The target was Immunity protein 50 from Flavobacteriales, or possibly one domain of it. Its site combined a largely hydrophobic set of strands with loops rich in charged side chains.

Target sequence: MKMNLSELILERKISDIKIGDNLNHNIEIIKEEEGDIPCIAGFYIRDYFFEIIVAKGIVVGIQFDFQYETRELSFLKFGDVEIVLSENTSLKNFKNFLDKVDIEFETVESKLESTKVILKKSNSSFYFDDENFKLFKLRVF

Starting antibody Fv: VH: QVQLKESGPGILQPSQTLSLTCSFSGFSLSFKLFAASWIRQPSGKGLEWLAHIFGDDSAYYNPSLKSRLKISKDTSNNQVFLKITSVDTADTATYYCVQRPGVYWGQGTSVTVSS VL: DIVLTQSPGSLAVSLGQRATISCRASESYKSNKKIAIHWYQQKPGQPPKLLIYRNSNRVSGIPDRFSGSGSRTDFTLTINPVEADDVATYYCQQNKNHQMTFGAGTKLEIK

The heavy (VH) and light (VL) chains shared the strand surface around target Phe43, Tyr44 and Phe49. Among the target's loops, VH reached Glu28 and Arg46, while VL reached Glu32, Tyr68 and Glu87. Numbering runs sequentially along each chain.

Nothing was assayed, so all structures and effects on binding are model predictions. Each candidate was built on and compared with the best design so far, called the reference.

## Candidate 1: VH p.Tyr104Glu

VH Tyr104, in CDR-H3, lay against target Glu28. With glutamate there, the design scored far below the reference. The complex could not be modelled with confidence, leaving its contacts unknown, although repulsion between the two carboxylates is a plausible cause.

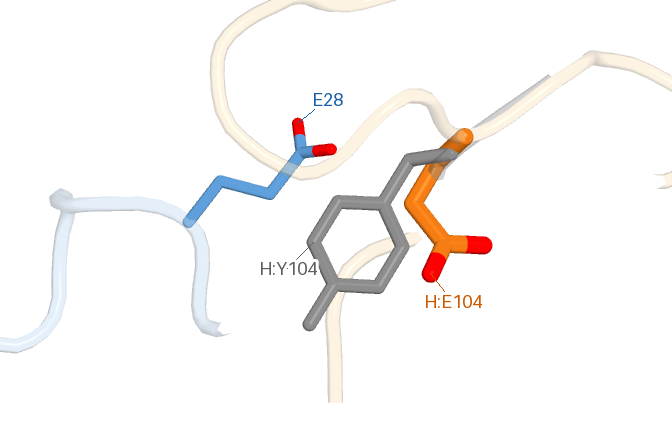
VH p.Tyr104Glu is overlaid on the earlier pose beside target Glu28, with the old side chain gray, the new one orange and target residues blue. In every panel, a dashed line is a polar contact in that particular model; the text follows the consensus of the predictions, so the two can differ.

## Candidate 2: VL p.Asn97Gly

VL Asn97, in CDR-L3, rested on target Arg71. Removing its side chain left predicted binding about the same, and the reference stood. Glycine only grazed target Asp47, suggesting that the original contact had contributed little.

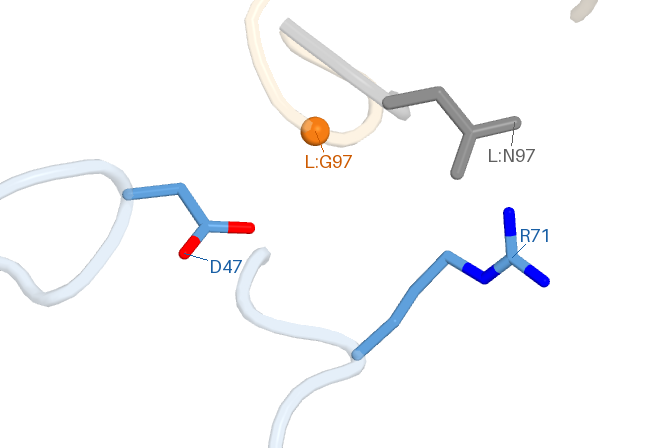
VL p.Asn97Gly is shown with target Asp47 and Arg71.

## Candidate 3: VL p.Asn32Lys

In CDR-L1, VL Asn32 sat against target Glu87 and hydrogen-bonded to its backbone and to target Asn132. Lysine was predicted to impair binding. It made neither bond and hardly reached Glu87, so a short, well-placed amide probably suited this spot better than a long, flexible side chain of complementary charge.

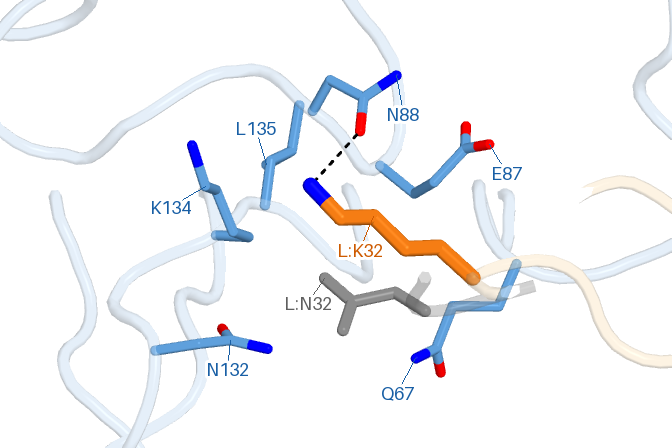
VL p.Asn32Lys appears among target residues including Glu87, Asn88 and Asn132.

## Candidate 4: VL p.Gln94Leu

VL Gln94, in CDR-L3, had no consistent contact with the target. The candidate scored level with the reference and was not adopted. Leucine found no lasting partner either, which may explain why added hydrophobicity made no difference.

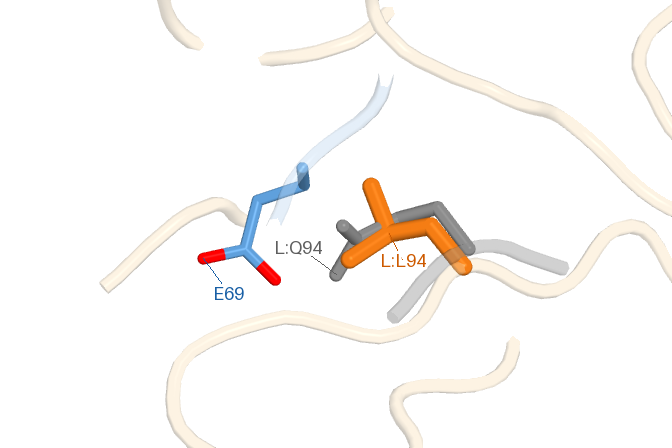
VL p.Gln94Leu is drawn with target Glu69.

## Candidate 5: VH p.Phe54Tyr + p.Ser58Glu

In CDR-H2, VH Phe54 leaned on target Arg46, while VH Ser58 had no regular partner on the target. The pair was predicted to improve binding and was carried forward.

Tyr54 kept the ring against Arg46, and Glu58 added packing and a salt bridge to the same arginine. Elsewhere, the VH Tyr104 backbone gained a hydrogen bond to target Glu28. Charge pairing may have helped in this background, but neither substitution was tested alone.

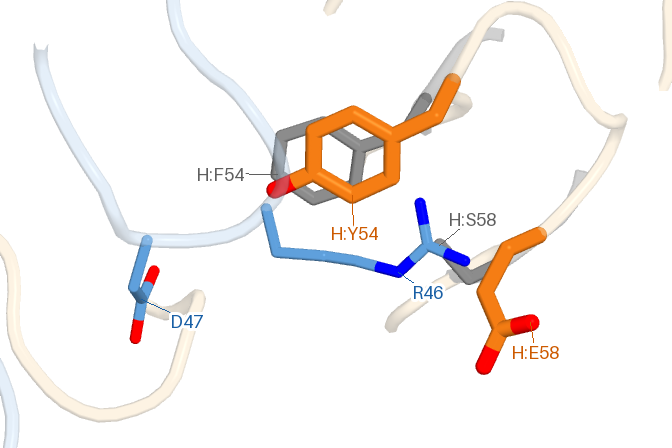
VH p.Phe54Tyr + p.Ser58Glu are shown beside target Arg46 and Asp47.

## Candidate 6: VH p.Leu33Ile

VH Leu33, in CDR-H1, occupied a mostly nonpolar patch formed by target Ser15, Ile17, Phe43 and Ile45. The isoleucine variant outperformed the reference in silico and replaced it.

Ile33 retained the first three contacts and exchanged Ile45 for target Ile27. Because the two side chains are the same size, branching closer to the backbone probably gave a better fit. Contacts also shifted farther away, with VL His98 losing its hydrogen bonds to target Asp47.

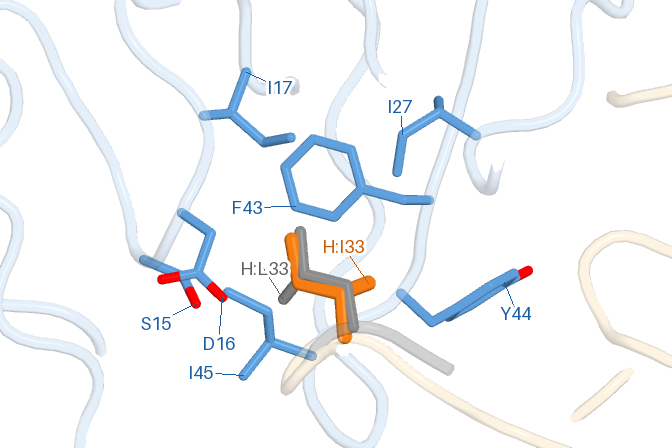
VH p.Leu33Ile is shown amid target residues including Ser15, Ile17, Ile27, Phe43 and Ile45.

## Candidate 7: VL p.Tyr53Gly

The framework residue VL Tyr53 covered target Ile30 and hydrogen-bonded to target Glu51. The predicted effect of glycine was strongly negative.

Gly53 held no stable contact, and VH Ser28, Phe31 and Ile33 each lost an interaction. Gains elsewhere, including a salt bridge from VL Lys34 to target Asp65, did not compensate. Removing the ring probably left a gap and changed how the whole Fv sat.

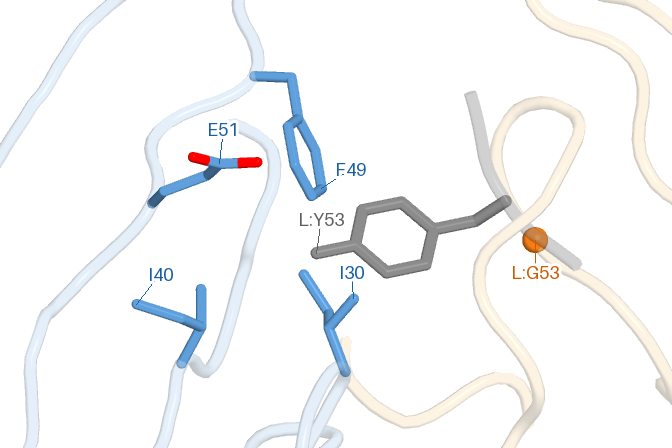
VL p.Tyr53Gly appears with target Ile30, Ile40, Phe49 and Glu51.

## Candidate 8: VH p.Ile33Phe

VH Ile33 nestled among target Ser15, Ile17, Ile27 and Phe43. With phenylalanine, the design was predicted to bind much more weakly.

The ring touched only target Ser15 and Ile45, and the backbone hydrogen bond from VH Val103 to target Glu28 disappeared. The patch seemed to accommodate a compact aliphatic group more readily than a bulky, rigid ring.

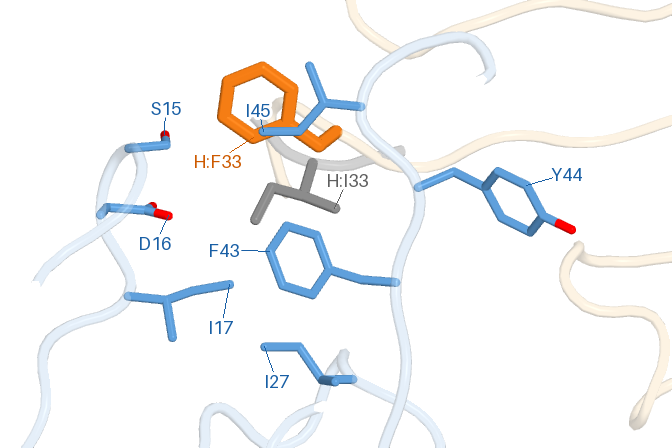
VH p.Ile33Phe is drawn with target residues including Ser15, Ile17, Ile27, Phe43 and Ile45.

## Candidate 9: VL p.Ser60Asp

VL Ser60, in CDR-L2, shared a backbone-to-backbone hydrogen bond with target Ile30 and lay along target Lys31 and Glu32. Aspartate scored far below the reference.

Those contacts survived, but the new carboxylate sat close to that of Glu32. Repulsion was the likely cost, perhaps because the backbone bond gave the side chain little freedom to move away.

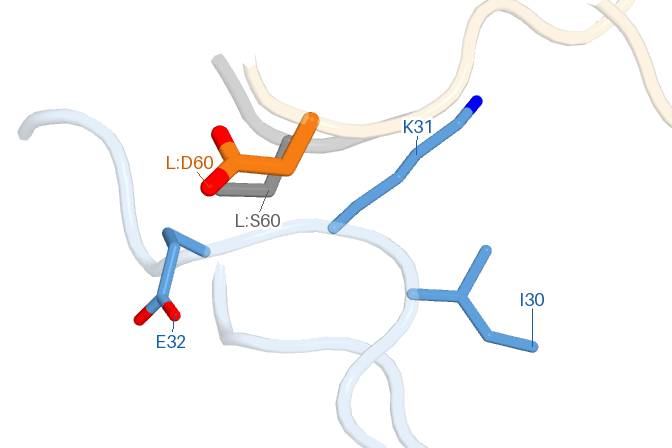
VL p.Ser60Asp is shown alongside target Ile30, Lys31 and Glu32.

## Candidate 10: VH p.Tyr54Phe + VL p.Tyr53His

VH Tyr54 contacted target Arg46, and VL Tyr53 engaged target Ile30 and Glu51. The combined predicted effect was neutral, so both tyrosines stayed.

VH Phe54 still met Arg46. VL His53 lay against target Ile30 and Phe49 without the hydrogen bond to Glu51. Ring packing therefore seemed more important than either hydroxyl, though opposing effects of the two substitutions could have cancelled.

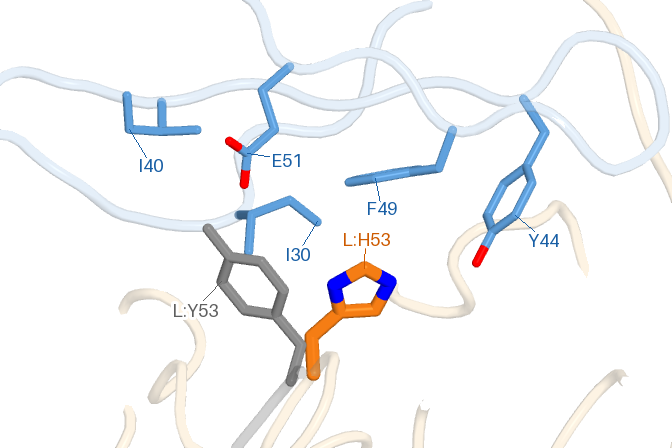
VL p.Tyr53His appears with target Ile30, Ile40, Tyr44, Phe49 and Glu51.

## Candidate 11: VL p.His98Gly

VL His98, in CDR-L3, pressed against target Arg46 and Asp47. The glycine variant was predicted to bind more tightly and became the reference.

Gly98 merely brushed target Asp47 and Arg71, but VH Tyr60 now reached Arg71 and VL Tyr53 reached target Phe49. Less bulk or a more flexible backbone may have let other residues settle closer, since glycine's own contacts did not explain the gain.

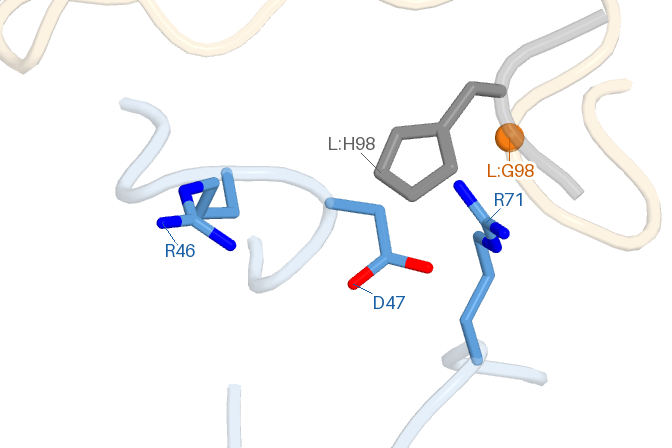
VL p.His98Gly is shown near target Arg46, Asp47 and Arg71.

## Candidate 12: VH p.Gly26Pro

VH Gly26, in CDR-H1, made only glancing contact with target His25 and Asn26. Proline performed about as well in silico and was not retained. It had no persistent target contact, and this peripheral position apparently tolerated a stiffer backbone.

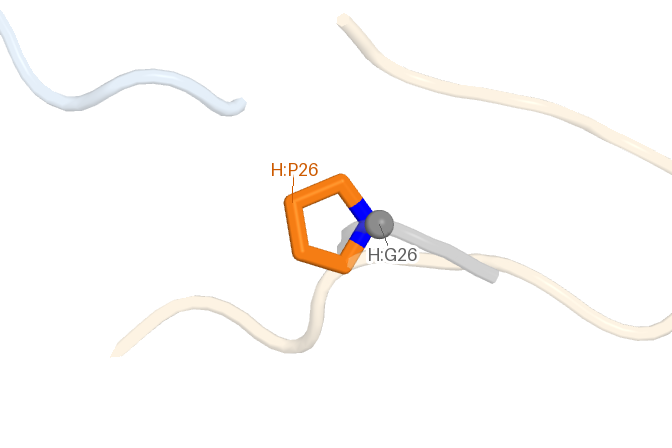
VH p.Gly26Pro is shown with no target residue near enough to draw.

## Candidate 13: VH p.Pro101His

In CDR-H3, VH Pro101 fitted against target Glu28, Ile30, Gly42 and Phe49. Histidine underperformed the reference in silico.

It gave up those contacts for target Tyr44, and VH Gln99 lost interactions with target Asn26 and Glu28. New polar contacts from VH Tyr54 and Arg100 to target Asp47 did not make up the difference. Proline's compact ring probably both filled this surface and held the loop in shape.

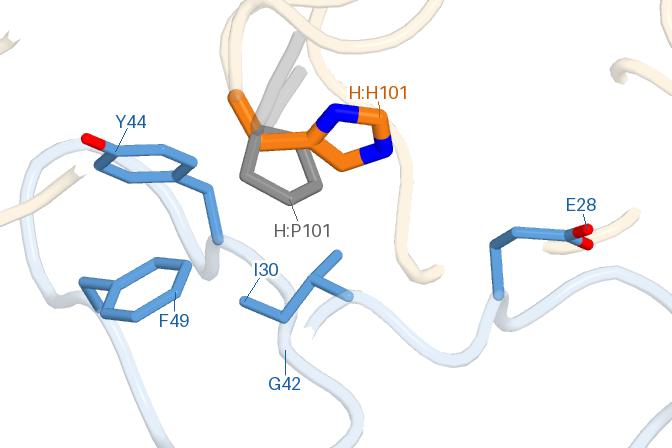
VH p.Pro101His is drawn with target Glu28, Ile30, Gly42, Tyr44 and Phe49.

## Candidate 14: VH p.Tyr54Phe + p.Glu58Ser

VH Tyr54 and Glu58 both touched target Arg46, with Glu58 also forming a salt bridge. Restoring the two starting residues scored on a par with the reference, which was kept.

Phe54 stayed against Arg46, whereas Ser58 scarcely reached it. New contacts from VH Tyr60 to target Asp47 and from the VL Asn97 backbone to target Glu69 may have offset the lost bridge. The pair's earlier benefit thus appeared to depend on the rest of the design.

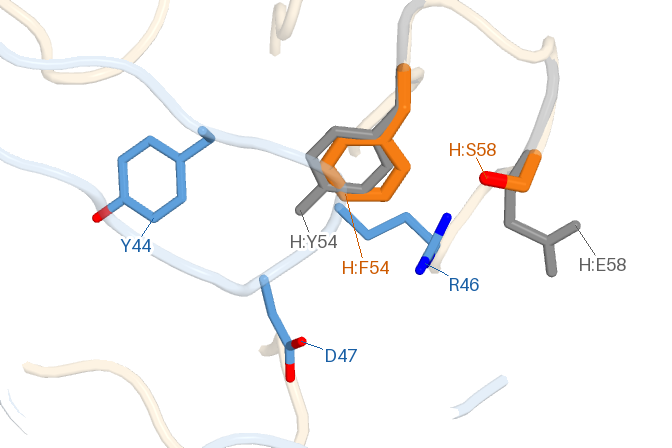
VH p.Tyr54Phe + p.Glu58Ser appear beside target Tyr44, Arg46 and Asp47.

## Candidate 15: VH p.Ser28Ala + VL p.Asn57Met

VH Ser28, in CDR-H1, and VL Asn57, in CDR-L2, lightly touched target Asn26 and Lys31, respectively. Predicted binding was essentially unchanged, and neither substitution was kept.

The Ala28 backbone hydrogen-bonded to Asn26, and Met57 lay along Lys31. VL Arg54 gained a salt bridge to target Glu51, while VH Phe31 and Lys32 lost interactions with target Asp16. Gains and losses plausibly balanced.

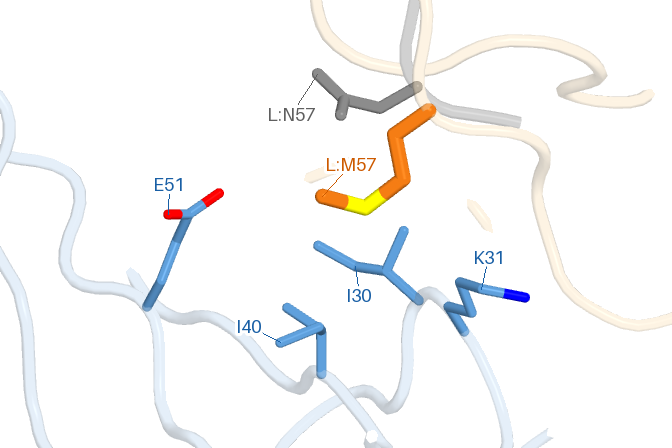
VL p.Asn57Met is shown with target Ile30, Lys31, Ile40 and Glu51.

## The resulting design

Candidate 11 was the best overall and scored far above the start, with a confidently modelled interface. It carried VH p.Leu33Ile + p.Phe54Tyr + p.Ser58Glu and VL p.His98Gly.

Final sequence: VH: QVQLKESGPGILQPSQTLSLTCSFSGFSLSFKIFAASWIRQPSGKGLEWLAHIYGDDEAYYNPSLKSRLKISKDTSNNQVFLKITSVDTADTATYYCVQRPGVYWGQGTSVTVSS VL: DIVLTQSPGSLAVSLGQRATISCRASESYKSNKKIAIHWYQQKPGQPPKLLIYRNSNRVSGIPDRFSGSGSRTDFTLTINPVEADDVATYYCQQNKNGQMTFGAGTKLEIK

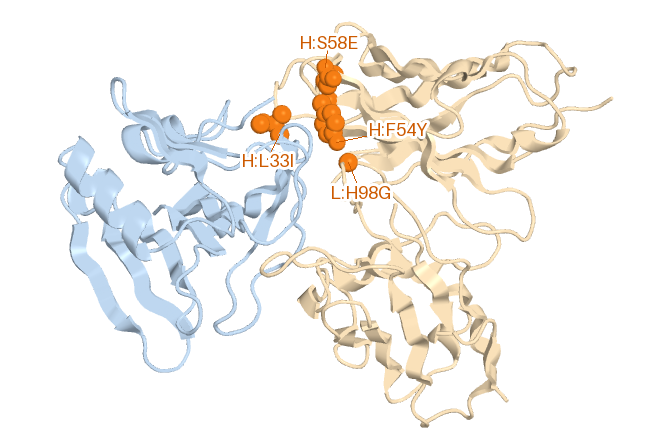
The whole final complex is shown with the target pale blue, the binder pale orange and side chains that differ from the start as orange spheres.

The predictions favored close fit on the target's hydrophobic surfaces: isoleucine at VH 33 against target Ile17 and Phe43, and both proline at VH 101 and an aromatic ring at VL 53 against target Ile30 and Phe49. Beside the acidic loops, they favored keeping neutral residues, namely VH Tyr104 at target Glu28, VL Ser60 at target Glu32 and VL Asn32 at target Glu87. Glycine was preferred to histidine at VL 98. VH Tyr54 and Glu58 suited target Arg46, although that pair was replaceable in the final background. VH Phe31 near target Asn26, and VL Lys33 and Lys34 along target Gln67 and Tyr68, also made extensive modelled contacts but were never varied.

The predictions argued against acidic side chains next to target Glu28 or Glu32, bulky rings at VH 33 or VH 101, stripping the ring from VL 53, and trading the hydrogen bonds of VL Asn32 for a loosely placed positive charge.